# Minibinder variants against a Bacillaceae SCP2 domain-containing protein

The target was an SCP2 domain-containing protein from Bacillaceae.

Target sequence: MTEIGEIFQRIGGKLKADPSLTKGLAAVYQFQFHDDGSVFQLILNGENSRIEKKEAESPQCTLVMTKEDFIRMTEGNLNGTKAFMSGRLKIKGDMGLALKLQDLFASFRKAANG

Starting binder sequence: DRILRRLARFRRYVRSKLGPDVDPLFSDVRNATINVRRRVTIRTLDDFFAAAVALATHILRYASPSDPDGMIDELADIFDAVLASL

A model of the two together, with the target as the first chain:
């Protein structure tokens, strides 16, 4: 069982190793988990990109979901549009940033092999 | 226009199940689809999302528990097809 904290740590490590994974996107994503009320931020800012286990910056796009659905999303196993339409996934803020997240996670998956 | 024809077929199906009150919601989705395909802006994207959510909310409220998943799946597929066309 992969814990979401371990997933965020891996993403943070990949961003430090290769800042170009952000593809020039500067954005603050916030993830709020129903399961226990925990909050994580994915802060994209070139070489200063980082993970925070708190609301460290004002988020432009907030995703409210379960930890299980987050894990599926990072694996490419969640249809984000269907989750959003059915109410499983709530999105607050910039919808354009939410659409880009799928490609970002695909890039993070590829970084381990390429 | 395959996307608009698919939306029109979906409208007829949902209308047959839920009645004519869905017509304004489908009109909003159709108009928002045309607008976002003509010009992608923050406003046209937000309008497209808002129209889709309004229709989805209506389906979830008024369809039987066994029907909403199928209708939501089709709406999501149409939504994805629009985004892919941009």
């Amino acid at each position: 069982m992969t814990e979401i904290g371990e997933i965020f740590q891996r993403i943070g490590g990949k961003l430090k190793a290769d800042p170009s994974l952000t593809k020039g996107l500067a954005a603050v994503y916030q993830f709020q988990f129903h399961d226990d009320g925990s909050v994580f931020q994915l802060i994209l800012n070139g070489e200063n990109s980082r993970i925070e286990k708190k609301e460290a910056e004002s988020p432009q796009c907030t995703l409210v979901m379960t930890k299980e659905d987050f894990i599926r999303m990072t694996e490419g196993n969640l249809n984000g549009t269907k989750a959003f339409m059915s109410g499983r996934l709530k999105i607050k803020g910039d919808m354009g940033l939410a659409l880009k997240l799928q490609d970002l996670f695909a890039s993070f998956r590829k970084a381990a092999n390429g | 226009d395959r996307i608009l024809r698919r939306l029109a077929r979906f409208r007829r199906y949902v209308r047959s199940k839920l009645g004519p009150d869905v017509d304004p919601l489908f009109s909003d989705v159709r108009n928002a689809t045309i607008n976002v395909r003509r010009r992608v802006t923050i406003r046209t994207l937000d309008d497209f999302f808002a129209a889709a959510v309004a229709l989805a909310t209506h389906i979830l409220r008024y369809a039987s528990p066994s029907d909403p998943d199928g209708m939501i799946d089709e709406l999501a597929d149409i939504f994805d097809a629009v985004l892919a066309s941009l």

All structures and binding changes described here were computed, not measured.

1. The D80→S mutant was predicted to bind about as well as the starting design, which remained the incumbent. In binder helix 4, D80 had hydrogen-bonded to target T81 and packed against it. Serine kept the hydrogen bond without the packing, suggesting that a small polar group sufficed and the negative charge was dispensable.

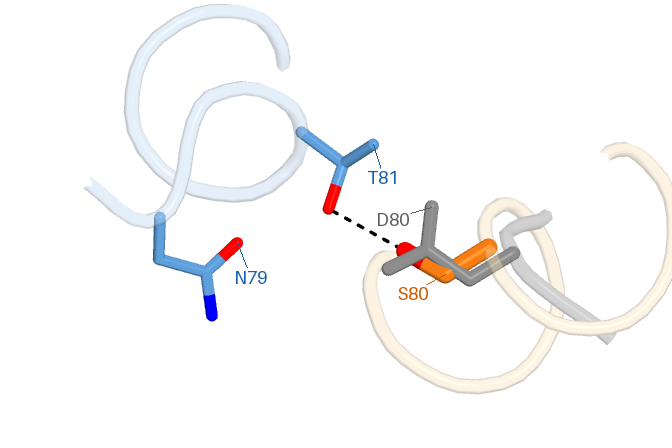
D80→S beside target N79 and T81, with the old side chain in gray, the new one in orange and target residues in blue. Dashes in these pictures mark polar contacts in a single prediction; only those that persist from model to model count as bonds in the text.

2. Benchmarked against the incumbent, D80→L ranked lower for predicted binding and was dropped. A leucine side chain cannot make the hydrogen bond that aspartate had made to target T81. That was a plausible cause, although the mutant could not be placed reliably enough to check its contacts.

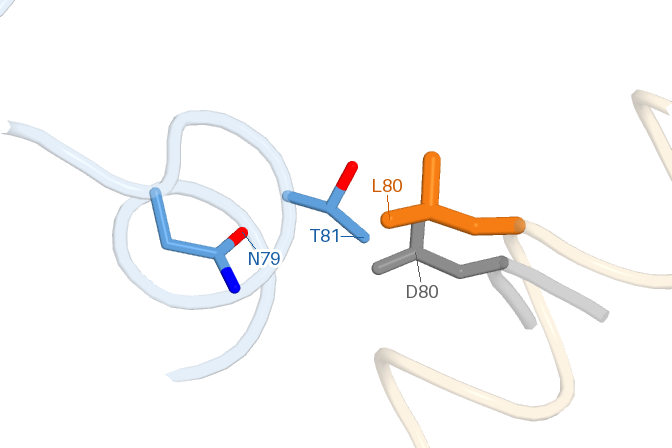
D80→L, shown with target N79 and T81.

3. The computed affinity with Y13→E roughly equalled that of the incumbent, which stayed in place. Y13, in binder helix 1, had no consistent contact with the target, which may explain why trading an aromatic ring for an acid mattered little. The modelled placement of the mutant was uncertain.

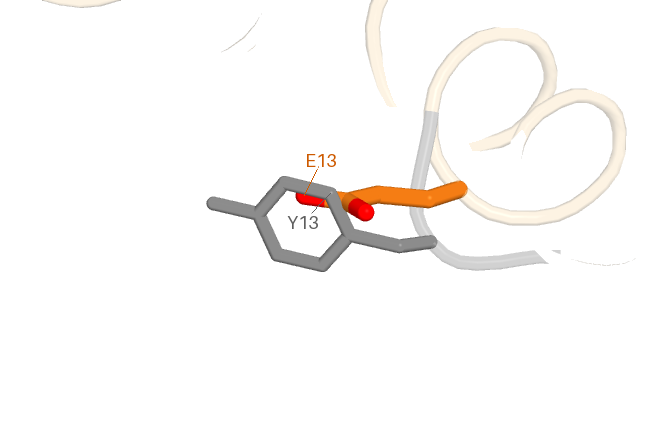
Y13→E, with no target residue near enough to be drawn.

4. Modelling indicated that A52→F strengthened the interface, and this mutant became the incumbent. Alanine in binder helix 3 had rested against target M85, and phenylalanine kept the same partner. The broad ring probably covered more of the methionine, whose flexible, sulfur-containing side chain generally sits well against aromatic faces.

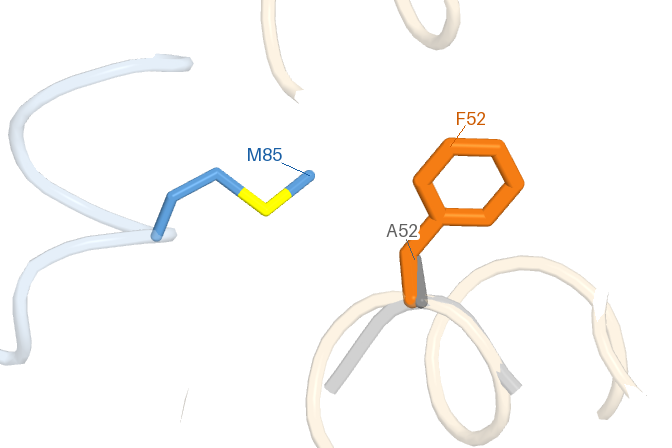
A52→F, shown with target M85.

5. Applied to the incumbent, F49→R was predicted to be highly detrimental to binding and was not kept. F49, in binder helix 3, had nestled against target F84, M95 and L99. No dependable arrangement emerged for the arginine mutant, but a charged group would presumably be a poor substitute for a ring fitted to this hydrophobic patch.

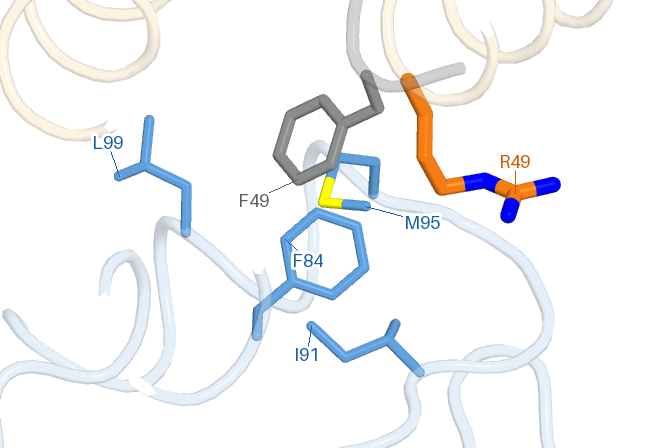
F49→R, shown with target F84, I91, M95 and L99.

6. The I42→R mutant was a stronger predicted binder than the incumbent, and the swap was carried forward with A52→F. Isoleucine at this position in binder helix 3 had made no lasting contact with the target. Arginine lay against D94 in a target loop and formed a salt bridge with it. Its length and positive charge apparently recruited an acidic partner that isoleucine could not use.

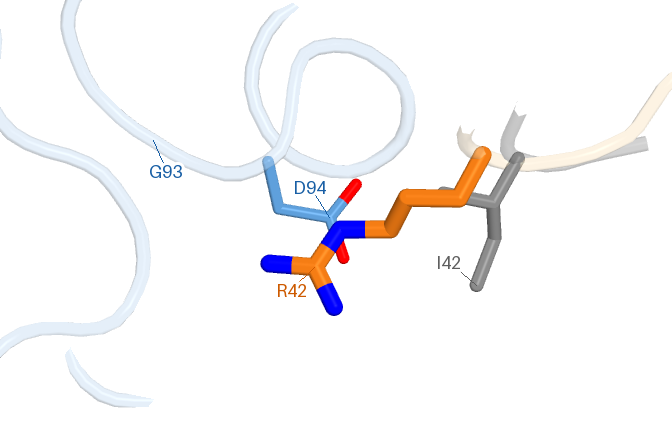
I42→R, shown with target G93 and D94.

7. Compared with the incumbent, D73→H ranked lower for computed binding and was set aside. D73, in binder helix 4, had formed a salt bridge with target K82. Histidine still hydrogen-bonded to the lysine and packed against it, but a mostly neutral ring probably could not replace the attraction between opposite charges.

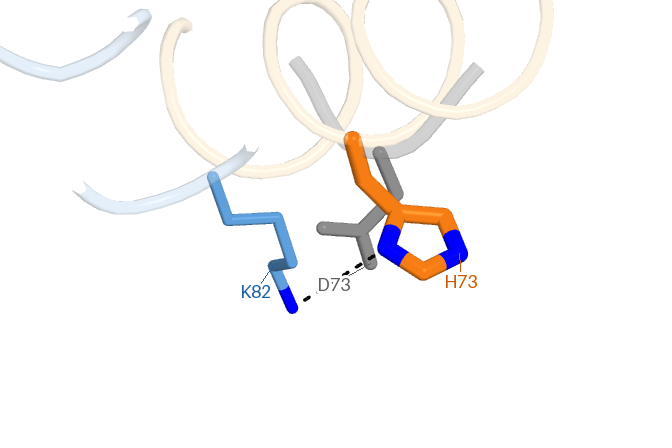
D73→H, shown with target K82.

8. The predicted affinity with F49→W trailed far behind that of the incumbent, so phenylalanine stayed. Tryptophan kept the contacts with target F84, M95 and L99 and also reached target I91. Elsewhere, binder F79 picked up target L99, while binder R42 stopped packing against target D94. These contacts did not explain so large a drop, though the bulkier ring may have disturbed the fit between the proteins.

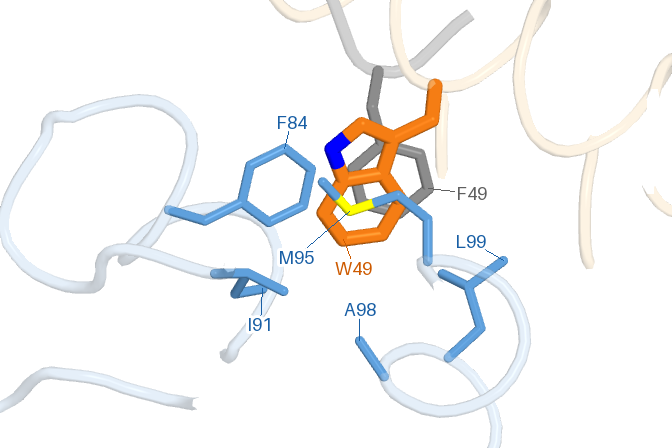
F49→W, shown with target F84, I91, M95, A98 and L99.

9. In the model, D46→P weakened the interface, and the incumbent stood. D46, in binder helix 3, had only grazed target G93 and M95, and proline made no persistent contact. Nearby, binder R42 lost both its packing and its salt bridge with target D94. Proline restricts the backbone and lacks an amide hydrogen, so it may have altered the stretch of helix that positioned the arginine.

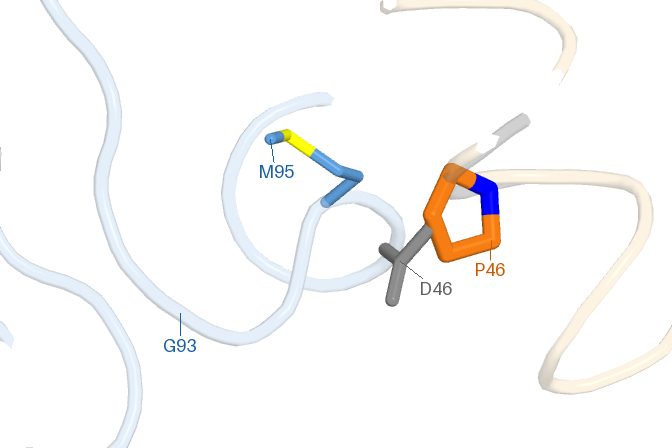
D46→P, shown with target G93 and M95.

10. The V53→G swap was predicted to be highly beneficial for binding, and it joined A52→F and I42→R in the incumbent. Valine in binder helix 3 had packed against target F84, whereas glycine hardly reached it, and binder F79 also lost its contact with that ring. The contacts alone did not account for the gain, and glycine usually destabilizes a helix. One possibility was that the branched valine had crowded target F84, and that removing it let the surfaces settle together.

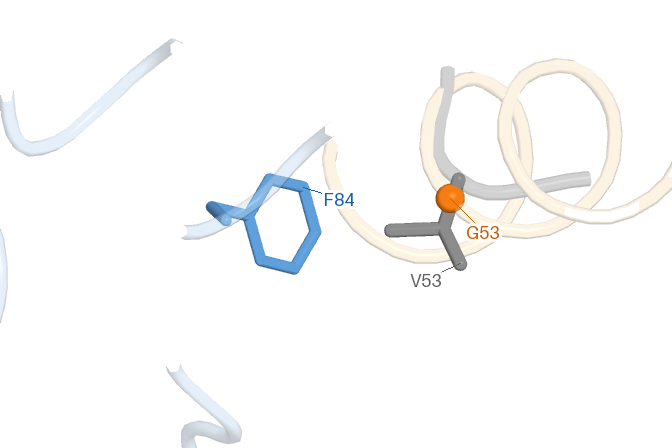
V53→G, shown with target F84.

11. The A76→G mutant was essentially no different from the incumbent in predicted binding, and alanine was retained. A76, in binder helix 4, had sat against target K82, while glycine only brushed target T81 and M85. The alanine methyl group therefore seemed to contribute little of its own.

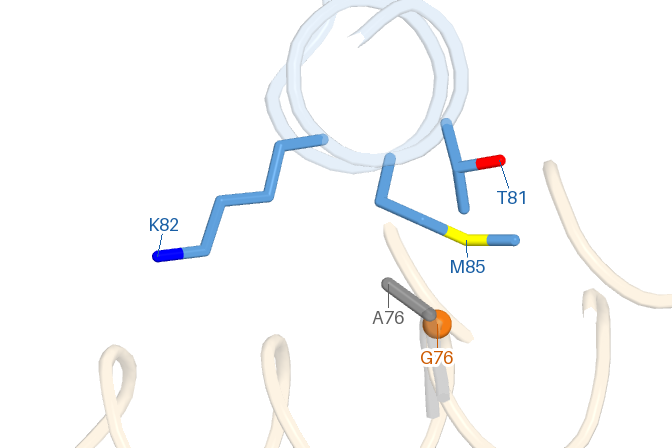
A76→G, shown with target T81, K82 and M85.

12. Set against the incumbent, F79→T ranked far lower for predicted binding and was discarded. In binder helix 4, threonine touched target T81 and M85, as phenylalanine had. Binder I72 gained contact with target M85, and binder D46 hydrogen-bonded to the backbone of target M95 but came close to the similarly charged target D94. The likeliest cost was the exchange of a large nonpolar surface for a small, partly polar one, perhaps compounded by that repulsion.

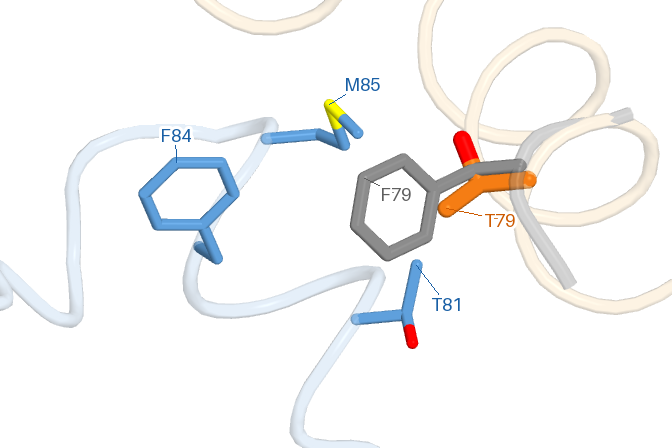
F79→T, shown with target T81, F84 and M85.

13. The modelled affinity with A56→S about matched that of the incumbent, and the swap was not adopted. A56, in binder helix 3, had packed against target M85. Serine preserved this and added a hydrogen bond to that residue's backbone, while binder I72 also came into contact with the methionine. The new bond may only have repaid the cost of taking a hydroxyl group out of water.

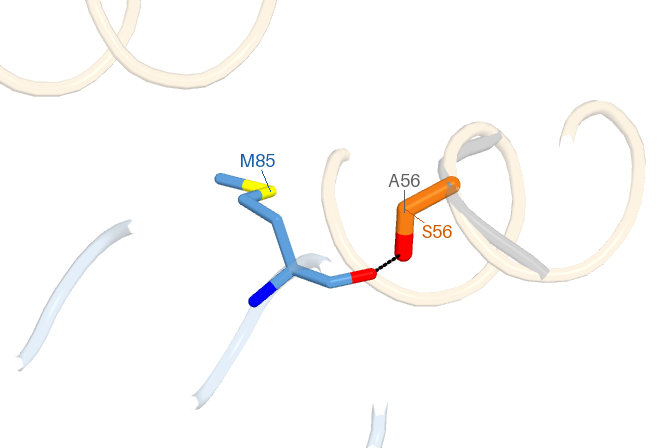
A56→S, shown with target M85.

14. According to the model, A76→Q greatly weakened the interface, so the incumbent was unchanged. Where alanine had touched only target K82, glutamine lay across target T81, K82 and M85 and hydrogen-bonded to the lysine's backbone. However, binder D73 lost its salt bridge with that lysine. Since glycine had been tolerated here, the longer side chain probably lacked room and disrupted the neighbouring charge pair.

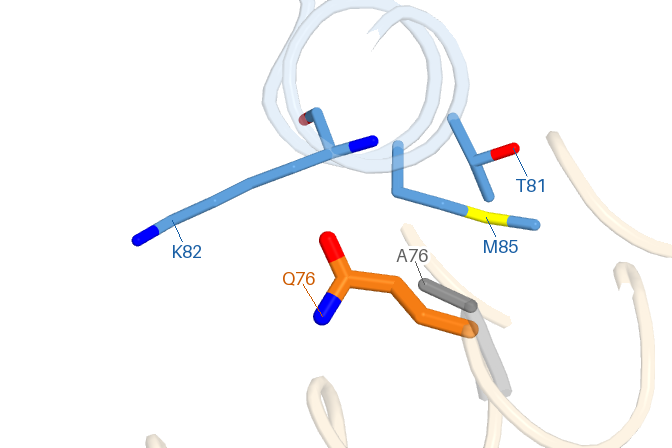
A76→Q, shown with target T81, K82 and M85.

15. Applied to the incumbent that now carried R42, F52 and G53, D80→L was predicted to be detrimental and was again left out. This time leucine could be placed, packing against target T81 without the hydrogen bond, and binder I72 gained contact with target M85. Together with the tolerated serine, both leucine mutants suggested that hydrogen bonding mattered more than packing at this position.

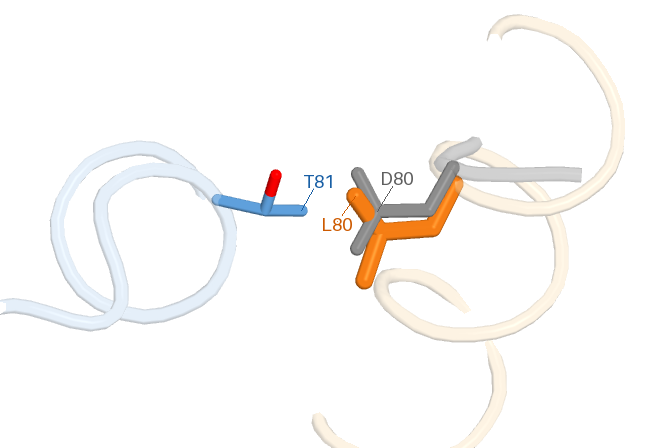
D80→L, shown with target T81.

16. The F49→D mutant was predicted to be a much weaker binder than the incumbent and went no further. In the incumbent, F49 lay against target F84, I91, M95 and L99. The mutant's geometry was too uncertain to interpret, but a short, charged aspartate would be ill suited to those nonpolar neighbours. With the arginine and tryptophan results, this pointed to a site selective for both hydrophobicity and shape.

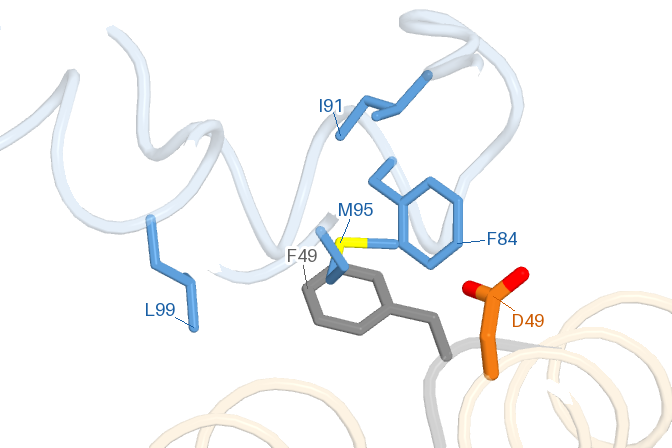
F49→D, shown with target F84, I91, M95 and L99.

17. Relative to the incumbent, A76→L ranked far lower for modelled binding and was not carried forward. No trustworthy structure showed what replaced alanine's contact with target K82. Nonpolar leucine and polar glutamine had now both fared badly where glycine had not, so size was a more likely problem than polarity.

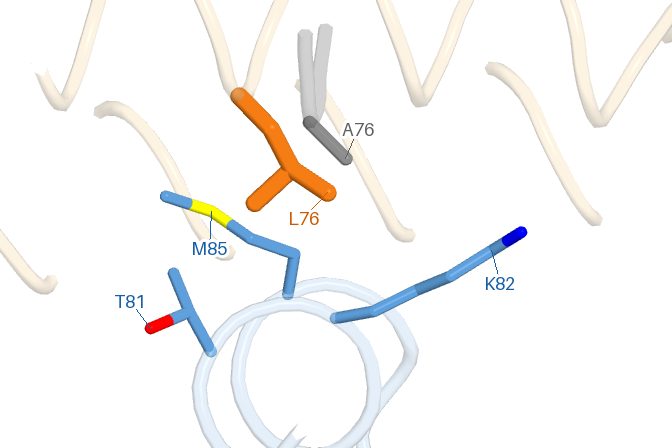
A76→L, shown with target T81, K82 and M85.

18. The expected affinity with F79→V fell short of that of the incumbent, which was kept. Valine still met target T81 and M85. Binder L45 gained contact with target L99, and binder I72 with target M85 and S86, but these additions apparently did not make up for the missing ring. The penalty was milder than with the similarly sized threonine, suggesting that both bulk and nonpolar character counted here.

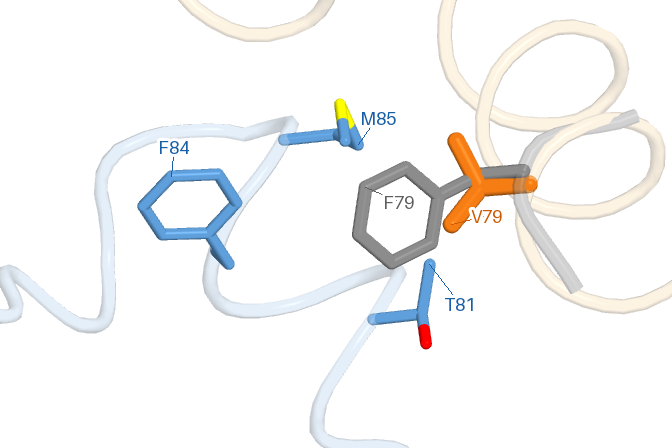
F79→V, shown with target T81, F84 and M85.

19. The calculations indicated that L83→F weakened the interface severely, and leucine was retained. At this position in binder helix 4, both side chains packed against target L99, so the contacts offered no clear explanation. The larger, rigid ring may have fitted poorly in a space that accommodated leucine.

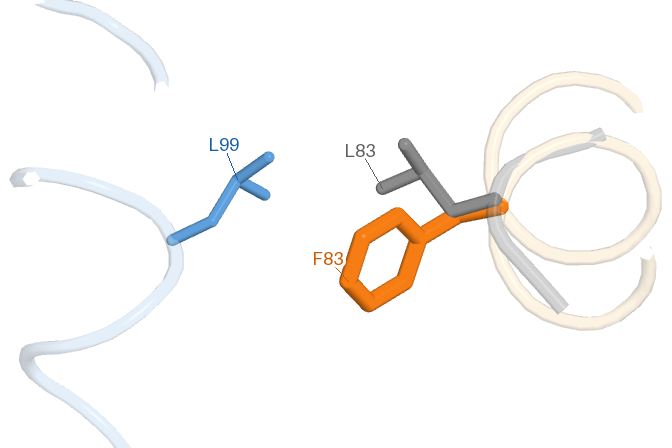
L83→F, shown with target L99.

The best design overall was the incumbent from mutant 10, which combined I42→R, A52→F and V53→G. It ranked far above the starting design for predicted binding, and its interface was modelled with confidence.

Final binder sequence: DRILRRLARFRRYVRSKLGPDVDPLFSDVRNATINVRRRVTRRTLDDFFAAFGALATHILRYASPSDPDGMIDELADIFDAVLASL

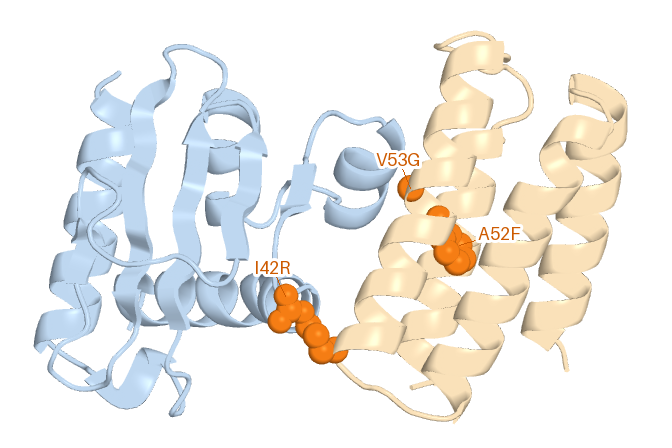
The whole final complex, with the target in pale blue, the binder in pale orange and the side chains that differ from the start as orange spheres.

Taken together, the predictions favored a binder that used helices 3 and 4 to cover the target's nonpolar F84, M85, I91, M95 and L99 with closely fitted side chains. Phenylalanine was preferred at binder position 49 in the hydrophobic patch, at 52 against target M85, and at 79 against target T81 and M85. Leucine was preferred to phenylalanine at binder position 83, facing target L99. Other binder positions did best when small, with glycine at 53 and alanine or glycine at 76, while 56 accepted alanine or serine.

Around this core, the predictions favored complementary polar groups: binder R42 opposite target D94, binder D73 opposite target K82, and a hydrogen-bonding aspartate or serine at binder position 80 for target T81. The binder swaps they argued against were a charge or a larger ring at 49, a small branched residue at 79, extra bulk at 76 or 83, proline at 46, histidine at 73 and leucine at 80. Added contacts did not reliably improve predicted binding, and the target appeared to want the appropriate size and chemistry at each position.